# Reworking a nanobody against a biotin carboxylase N-terminal domain protein: a residue-by-residue walk

Target, a biotin carboxylase N-terminal domain-containing protein from Enterobacteriaceae: MKFSKILVANRGEIAVRVMQTAKAMGYQTVAVYSDADRNARHVQEADEAVYIGASKVSESYLSIAKIIEACKKTGADAVHPGYGFLSENTVFAQACIANQITFI

Starting binder, a nanobody, numbered sequentially like the target: QVQLQESGGGLVQAGGSLRLSCAASGSISGNWAVGWYRQAPGKEREQVAGILGSTFTKYADSVKGRFTISRDNDTVYLQMNSLKPEDTAVYYCAAQEFAAGPRGRTPIYWGQGTQVTVSS

A model of the two together, with the target as the first chain:
């Protein structure tokens, strides 16, 4: 099977709910987490998890570079940003396209 | 809520082709996961293909290289080539919207199914 992984670029209940749909429709899930979120529910419920940086969102969940690197490291070919954070960031969407990652 | 209607099933000889269509009654935009599933008599339903957005596709190993899922707006297709008797099943489409807002829970919507029969 080709890897059918979706990285969820968010945390908490937002990430859990996105992962629930992804799993129900047959996709593997990748969580990302900061220092503040290592033991969060979304990390525990994902198929894989990747550390992306410090507790400040600017150094983790809002870092386009760290999210793209997490996709490459895990082989995730799609990203779902949830809402907030990078969800409406056009630079992030273009970075995903440039790296052959589907932005959902 | 969304209603899904499959079409394009029928009887075909081994080696033949069929194209299934799944028409949605509402918008199934890029924030929806859509898949094709099949269930043969006496077997569990299995996913054969899925699509996210317009271009992110996945396939079961048993159909890879023979089936192609694609999408045109709110219609999702399954092109089935080089059909084998073991492809005989009722084919269903299903869709679920990702919960990206405060609503949380979304149901999976299923079509009624279309029969595909592949004879020797």
């Amino acid at each position: 099977m080709k890897f059918s992984k979706i990285l969820v670029a968010n945390r908490g209940e937002i990430a859990v709910r996105v992962m629930q749909t992804a799993k129900a429709m047959g996709y593997q899930t990748v969580a990302v987490y900061s220092d503040a979120d290592r033991n969060a529910r979304h990390v525990q419920e994902a198929d894989e998890a990747v550390y992306i940086g410090a507790s400040k969102v600017s150094e983790s969940y809002l870092s386009i570079a760290k999210i793209i690197e997490a996709c490459k490291k895990t082989g995730a070919d799609a990203v779902h940003p949830g809402y907030g954070f990078l969800s409406e960031n056009t630079v992030f969407a273009q970075a995903c396209i440039a790296n052959q990652i589907t932005f959902i | 809520q969304v209603q899904l209607q499959e079409s394009g099933g029928g009887l075909v000889q081994a080696g033949g082709s069929l194209r299934l269509s799944c028409a949605a009654s509402g918008s199934i935009s890029g924030n929806w996961a859509v898949g094709w599933y099949r269930q043969a008599p006496g077997k569990e339903r299995e996913q054969v293909a899925g699509i996210l957005g317009s271009t992110f596709t996945k396939y079961a190993d048993s159909v890879k290289g023979r089936f192609t899922i694609s999408r045109d707006n709110d219609t999702v297709y399954l092109q089935m080539n080089s059909l084998k008797p073991e492809d005989t099943a009722v084919y269903y489409c299903a869709a679920q919207e990702f919960a990206a807002g405060p609503r949380g829970r979304t149901p999976i919507y299923w079509g009624q199914g279309t029969q595909v029969t592949v004879s020797s």

All structures and binding effects here come from computation; nobody has measured them.

## Where CDR3 begins

The first mutant is p.Gln96Met, near the start of the binder's CDR3. In the starting design, Gln96 sits against Thr21 and Met25 of the target. The change swaps a polar side chain for a flexible, nonpolar one of similar length.

The p.Gln96Met variant — a keeper; it is predicted to bind the target better. Met96 still contacts Thr21 and Met25 and adds the target's Ala24. A likely reason is that a nonpolar side chain suits the Ala24 and Met25 surface better than an amide does. Met96 goes into the baseline.

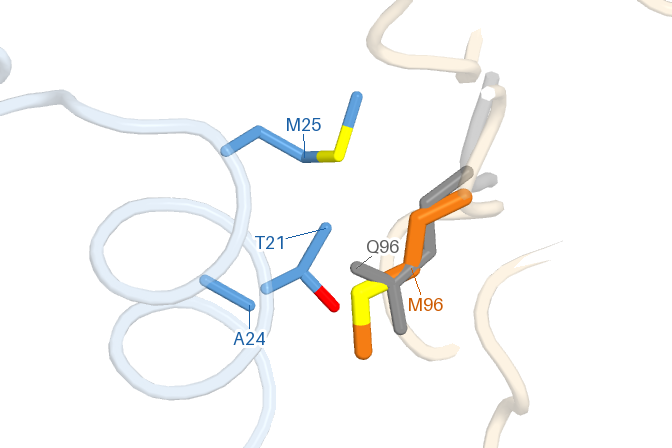
The p.Gln96Met change, with the old side chain in gray, the new one in orange and the target's Thr21, Ala24 and Met25 in blue. Here and below, any dashes link polar atoms that lie close in one sampled model; the text counts only contacts that most of the models share.

## CDR1 and CDR2, side by side

The next mutant carries two changes, p.Val34Pro in CDR1 and p.Gly50Pro at the start of CDR2. Both old residues sit at the edge of the contact area: Val34 just grazes the target's Met25, and Gly50 just grazes its Tyr27.

So here's the deal with the p.Val34Pro and p.Gly50Pro variant: it is predicted to bind the target far worse. The model can't place either proline reliably against the target, so there are no new contacts to read. Proline restricts the backbone, and that may disturb the loops, but the pair can't be split into separate effects. The baseline stays as it is.

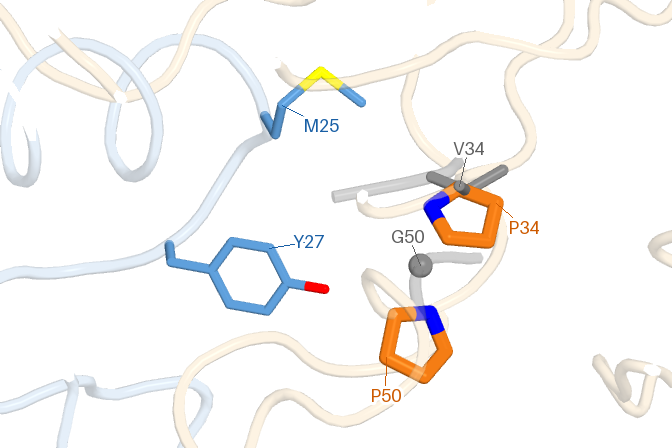
The p.Val34Pro and p.Gly50Pro changes, laid onto the earlier design's pose, with the target's Met25 and Tyr27.

Further along CDR2 comes p.Phe56Lys. Phe56 has one of the broader footprints in the baseline, lying against Tyr27, Asp77, Ala78 and Thr102 of the target. Lysine brings a positive charge and takes away the aromatic ring.

Within the binder, the p.Phe56Lys change is predicted to decrease its affinity for the target by a large margin. Lys56 has no dependable modelled position. The probable cost is the ring's broad nonpolar contact, which a charged chain replaces poorly, even with the acidic Asp77 close by. Phe56 stays in the baseline.

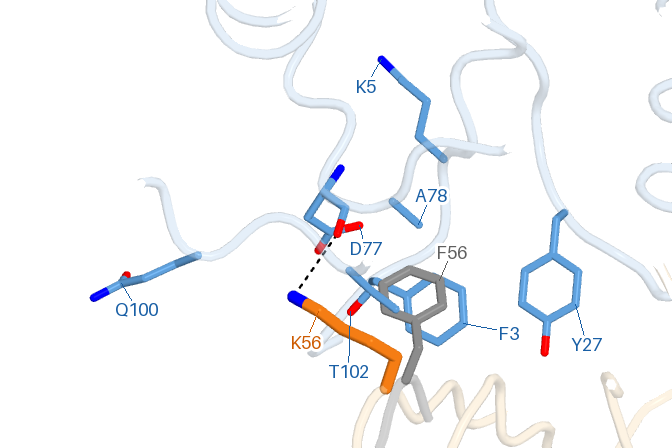
The p.Phe56Lys change, with the target's Phe3, Lys5, Tyr27, Asp77, Ala78, Gln100 and Thr102.

## The two ends of CDR3

The p.Ala95Phe mutant returns to CDR3, one position before Met96. Ala95 is small and has only a marginal contact with the target's Met25. Phenylalanine is far larger and aromatic.

The p.Ala95Phe variant — a drop; it is predicted to bind the target far worse. The model doesn't settle on a trustworthy placement for Phe95. The simplest inference is size: a spot that holds alanine may have no room for a large ring. Ala95 remains.

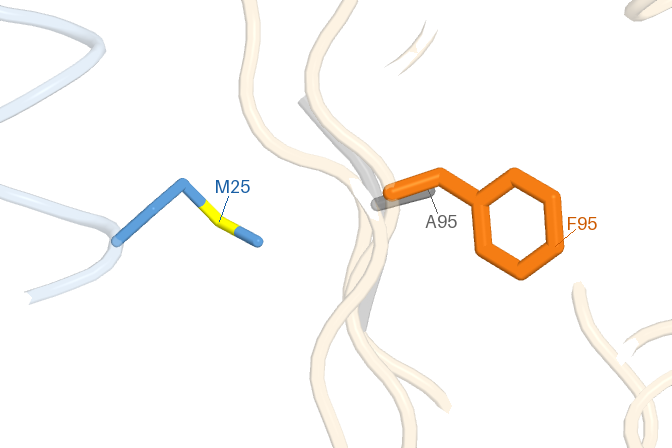
The p.Ala95Phe change, with the target's Met25.

Toward the other end of the loop is p.Arg103Asn. Arg103 makes slight contact with the target's Arg17, so two positively charged residues are neighbors here. Asparagine is shorter and uncharged.

So here's the deal with the p.Arg103Asn variant: it is predicted to bind the target far worse. Asn103 keeps the same slight contact with Arg17, while elsewhere the binder's Leu52 loses its contact with the target's Ile104. Those differences look too small to account for so large a drop. Removing the like charge is evidently not enough to help by itself. Arg103 stays.

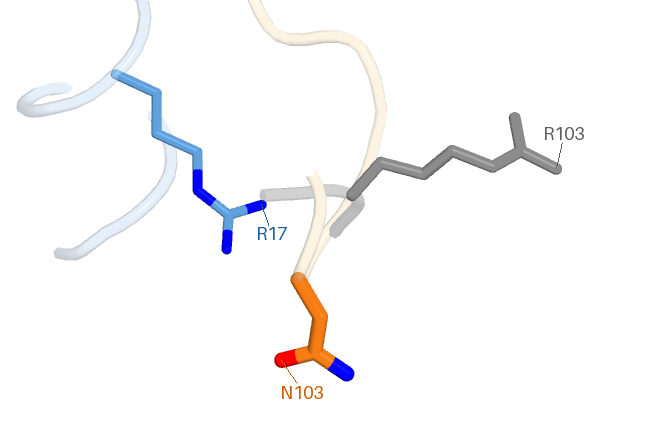
The p.Arg103Asn change, with the target's Arg17.

## Asn31 and its partners across the loops

In CDR1, the p.Asn31Tyr mutant replaces a residue that hydrogen-bonds to the target's His80. Tyrosine is also able to form hydrogen bonds, but it is much bigger and aromatic.

Within the binder, the p.Asn31Tyr change is predicted to decrease its affinity for the target sharply. The new side chain's position is too uncertain to say whether any bond to His80 survives. The extra bulk probably doesn't fit where the compact asparagine does. Asn31 is kept.

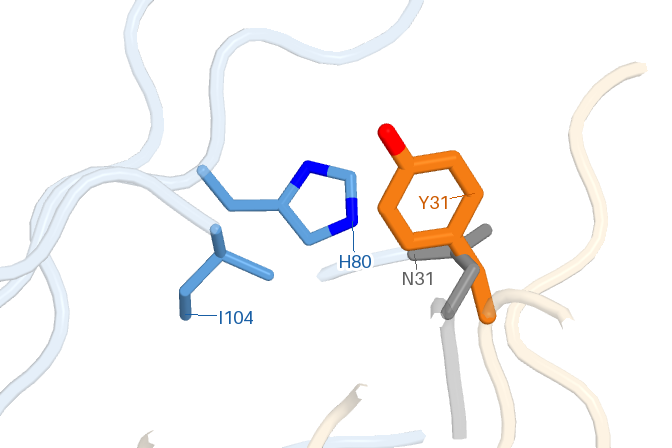
The p.Asn31Tyr change, with the target's His80 and Ile104.

Over in CDR2, p.Ile51Tyr changes a residue whose backbone hydrogen-bonds to the target's Tyr27. Since the bond comes from the backbone, a new side chain doesn't remove it directly.

The p.Ile51Tyr variant — a drop; it is predicted to bind the target far worse. With no reliable pose for Tyr51, the fate of that bond is unknown. Tyrosine is larger and more polar than isoleucine, and one possibility is that it disturbs the local backbone. The baseline keeps Ile51.

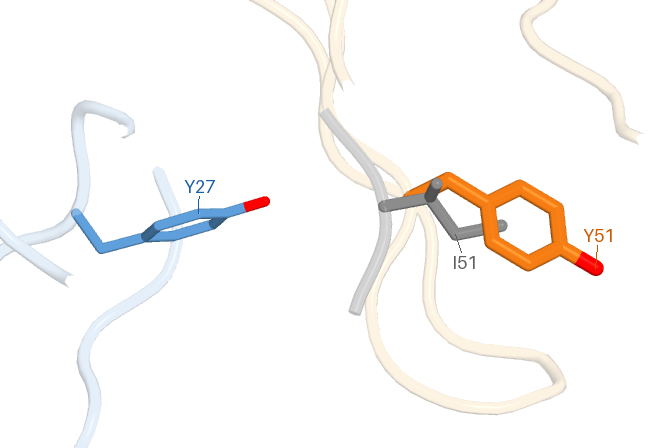
The p.Ile51Tyr change, with the target's Tyr27.

The next mutant pairs p.Asn31Ser with p.Ala95Met. Asn31 again brings its hydrogen bond to His80, and Ala95 its marginal touch on Met25. Serine is a smaller polar residue; methionine is a longer nonpolar one.

So here's the deal with the p.Asn31Ser and p.Ala95Met variant: it is predicted to bind the target far worse. Neither new residue has a position worth trusting. Serine may be too short to replace asparagine, and methionine may be too big for the alanine site, but this pair can't say which matters more. Neither change is carried forward.

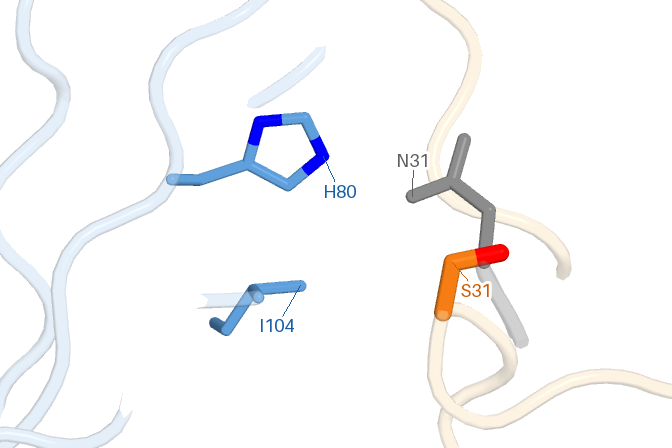
The p.Asn31Ser change, with the target's His80 and Ile104.

Another pair joins p.Asn31Gly to p.Gly101Pro. Glycine at 31 has no side chain to bond with His80. Gly101, in CDR3, uses its backbone to hydrogen-bond to the target's Arg17.

Within the binder, the p.Asn31Gly and p.Gly101Pro change is predicted to decrease its affinity for the target greatly. The modelled placement of both residues is unreliable. The loss of a polar side chain at 31 and the stiffer backbone at 101 are both plausible causes, and nothing here separates them. The baseline is unchanged.

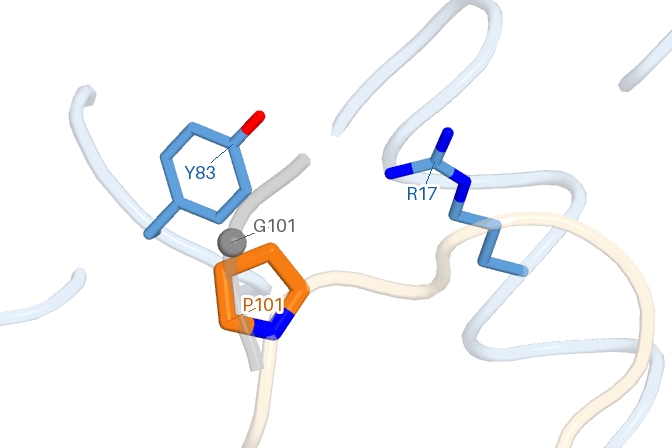
The p.Gly101Pro change, laid onto the earlier design's pose, with the target's Arg17 and Tyr83.

## The middle of CDR3

The p.Ala99Leu mutant enlarges a small residue that rests on the target's Arg17. Leucine is nonpolar too, but reaches further.

The p.Ala99Leu variant — a keeper; it is predicted to bind the target better. Leu99 touches Ile14, Arg17, Val18, Gly82 and Tyr83, and its backbone gains hydrogen bonds to Arg17 and Tyr83. The longer nonpolar side chain likely covers more of the target's surface. Leu99 joins Met96 in the baseline.

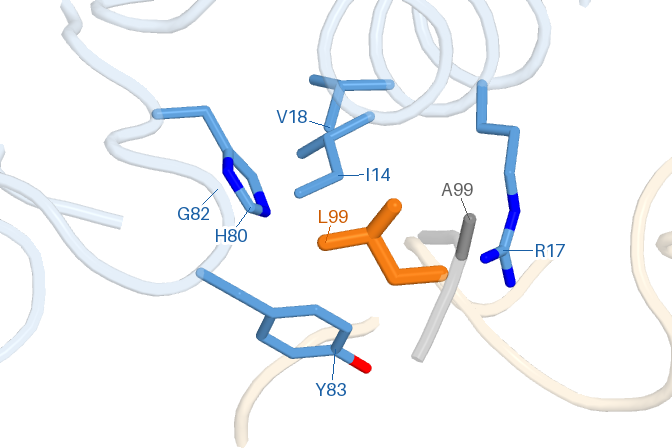
The p.Ala99Leu change, with the target's Ile14, Arg17, Val18, His80, Gly82 and Tyr83.

Two positions earlier, p.Glu97Gly removes an entire acidic side chain. Glu97 has little visible contact in this baseline, just a light touch on the target's Thr21.

So here's the deal with the p.Glu97Gly variant: it is predicted to bind the target far worse. Gly97 isn't placed with confidence, and the old contact is too slight to explain the size of the drop. Glycine's added flexibility could unsettle the loop, though that is only a guess. Glu97 stays.

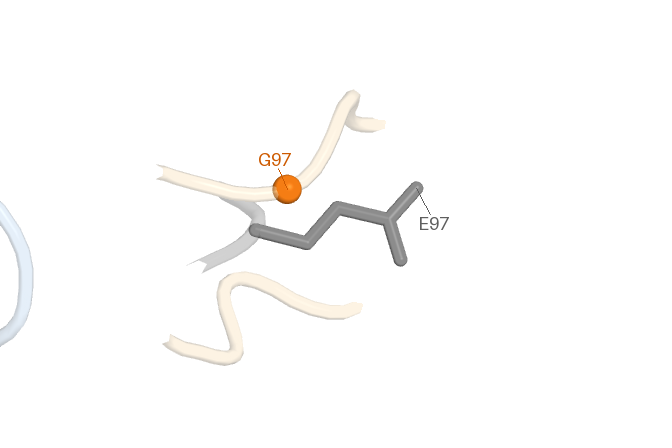
The p.Glu97Gly change, with no target residue close enough to be drawn.

Next, p.Ala100Gly and p.Arg103Leu arrive together. Both old residues only brush the target's Arg17. One change trims a methyl group; the other trades a charged side chain for a nonpolar one.

Within the binder, the p.Ala100Gly and p.Arg103Leu change is predicted to increase its affinity for the target. Leu103 now rests on Val16, Arg17 and Gln20, and the backbone of the binder's Gly104 gains a hydrogen bond to Gln20. Gly100 has no steady contact of its own, and Leu99 gives up Ile14 and its backbone bond to Tyr83. Leu103's nonpolar contacts probably help, but Gly100 may matter by giving the loop more freedom. Both changes enter the baseline.

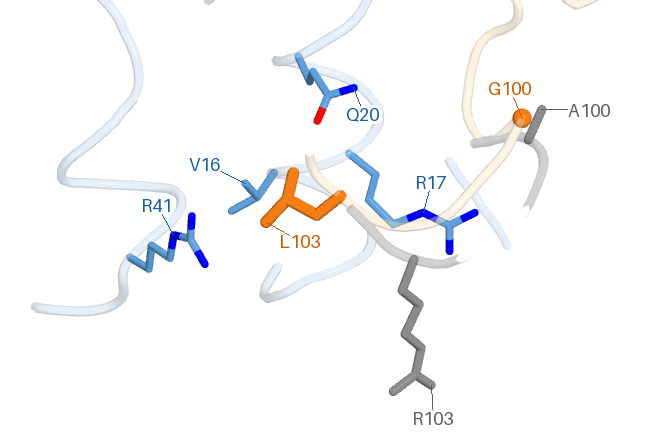
The p.Ala100Gly and p.Arg103Leu changes, with the old binder laid onto the new pose and the target's Val16, Arg17, Gln20 and Arg41.

Position 97 comes up again with p.Glu97Ser. In the current baseline, the backbone of Glu97 hydrogen-bonds to the target's Thr21. Serine is small, polar and uncharged.

The p.Glu97Ser variant — a drop; it is predicted to bind the target far worse. Ser97 keeps the backbone bond to Thr21, yet contacts fade elsewhere: Ile51 loses its bond to Tyr27, Lys58 its contact with Ser4, and Leu99 its contact with Arg17. Glycine and serine both lack glutamate's charge and length, so one or both may matter, although the contacts don't show how. Glu97 stays.

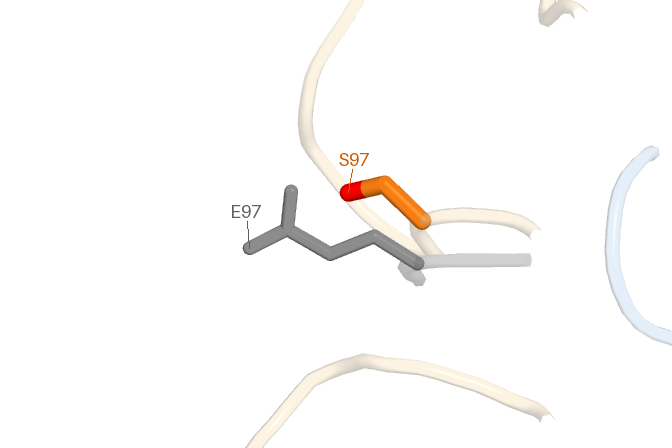
The p.Glu97Ser change, with no target residue close enough to be drawn.

## Back through CDR1, CDR3 and CDR2

The p.Gly35Ala mutant adds a single methyl group at the end of CDR1. Gly35 has only a faint contact with the target's Met25.

So here's the deal with the p.Gly35Ala variant: it is predicted to bind the target worse. Ala35 still grazes Met25, while Leu103, over in CDR3, loses its contact with Gln20. The added methyl may cause slight crowding, but the contacts leave the link to Leu103 unexplained. Gly35 stays.

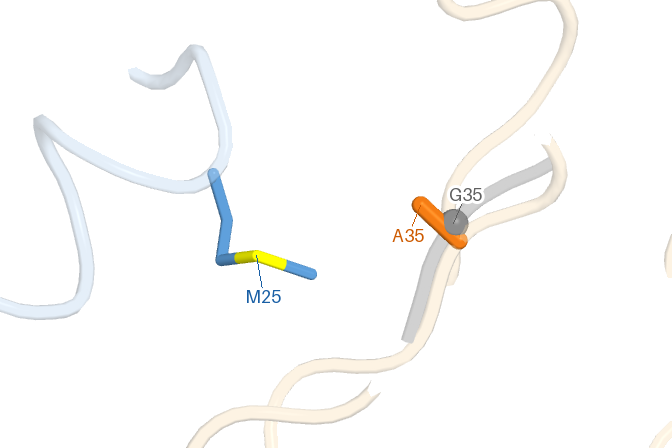
The p.Gly35Ala change, with the target's Met25.

The p.Leu99Ala mutant puts the original alanine back, now alongside Met96, Gly100 and Leu103. Leu99 currently lies against Arg17, Val18, Gly82 and Tyr83, with a backbone hydrogen bond to Arg17.

Within the binder, the p.Leu99Ala change is predicted to decrease its affinity for the target by a wide margin. Ala99 keeps only its contact with Arg17. Ile51 loses its bond to Tyr27 and Leu103 its contact with Gln20, while Leu52 gains Ile6. Alanine is probably too short to cover the surface that leucine reaches. The baseline keeps Leu99.

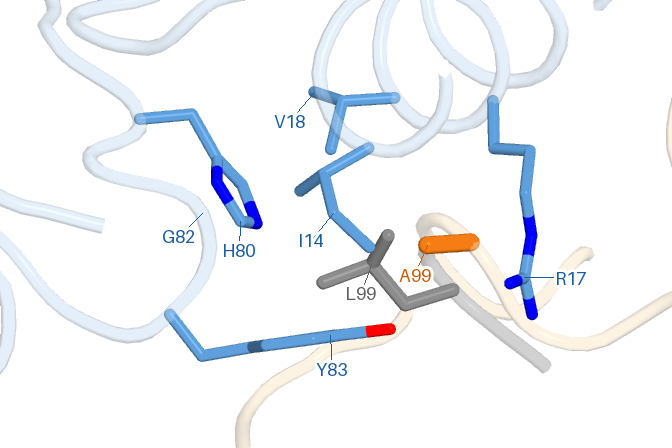
The p.Leu99Ala change, with the target's Ile14, Arg17, Val18, His80, Gly82 and Tyr83.

One more pair combines p.Leu52Asn in CDR2 with p.Ile108Val in CDR3. Leu52 sits on the target's Tyr27 and Ile104; Ile108 lightly touches Ala24 and Met25.

The p.Leu52Asn and p.Ile108Val variant — a drop; it is predicted to bind the target far worse. Neither replacement has a believable modelled position. Polar asparagine is a poor match for Leu52's nonpolar contacts, whereas valine is a mild substitute for isoleucine, so position 52 is the likelier source of trouble. The pair doesn't prove it. Both original residues remain.

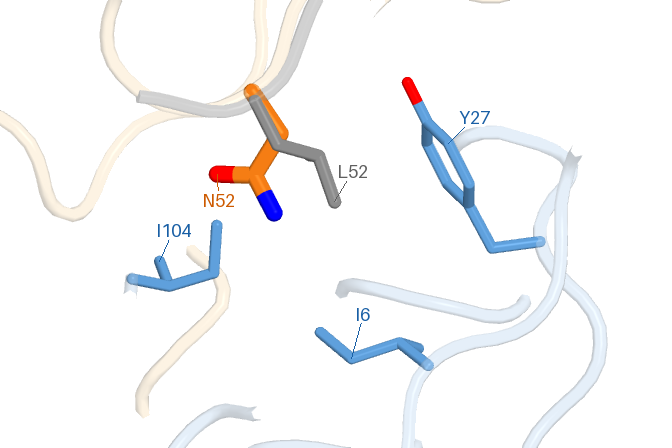
The p.Leu52Asn change, laid onto the earlier design's pose, with the target's Ile6, Tyr27 and Ile104.

## The whole interface, and what this target wants

The best design overall carries p.Gln96Met, p.Ala99Leu, p.Ala100Gly and p.Arg103Leu, and is predicted to bind far better than the starting nanobody.

Best design: QVQLQESGGGLVQAGGSLRLSCAASGSISGNWAVGWYRQAPGKEREQVAGILGSTFTKYADSVKGRFTISRDNDTVYLQMNSLKPEDTAVYYCAAMEFLGGPLGRTPIYWGQGTQVTVSS

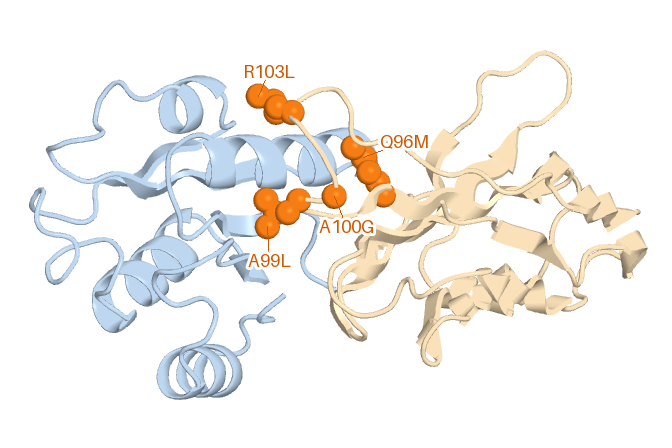
The whole final complex, with the target in pale blue, the binder in pale orange and the side chains that differ from the start as orange spheres.

The predictions favor a CDR3 that covers the target's helical surface with nonpolar side chains. Methionine at 96 suits Thr21, Ala24 and Met25. Leucine at 99 has the firmest support: putting it in helps, and taking it out hurts. Leucine at 103 looks useful over Val16, Arg17 and Gln20, but it was only seen together with Gly100, so the credit is shared. Asparagine at 103 fared badly in an earlier baseline.

In CDR2, the predictions favor an aromatic residue at 56, against Tyr27, Asp77, Ala78 and Thr102, rather than lysine. Leucine at 52 is worth keeping for Tyr27 and Ile104, with some doubt because its replacement came with a second change. Isoleucine at 51 is a better bet than tyrosine.

In CDR1, asparagine at 31 fits the spot beside His80. Tyrosine fails there alone; serine and glycine fail only in company. Small residues are favored at 35 and 95, though one of the two larger residues tried at 95 came with another change. Glutamate at 97 should stay, even though its contacts don't explain why.

Prolines at 34, 50 and 101 are best avoided, with the caution that each was tried only in combination. Ala33, Gln47 and Lys58 also contact the target in the final model, but none was varied, so their importance remains open.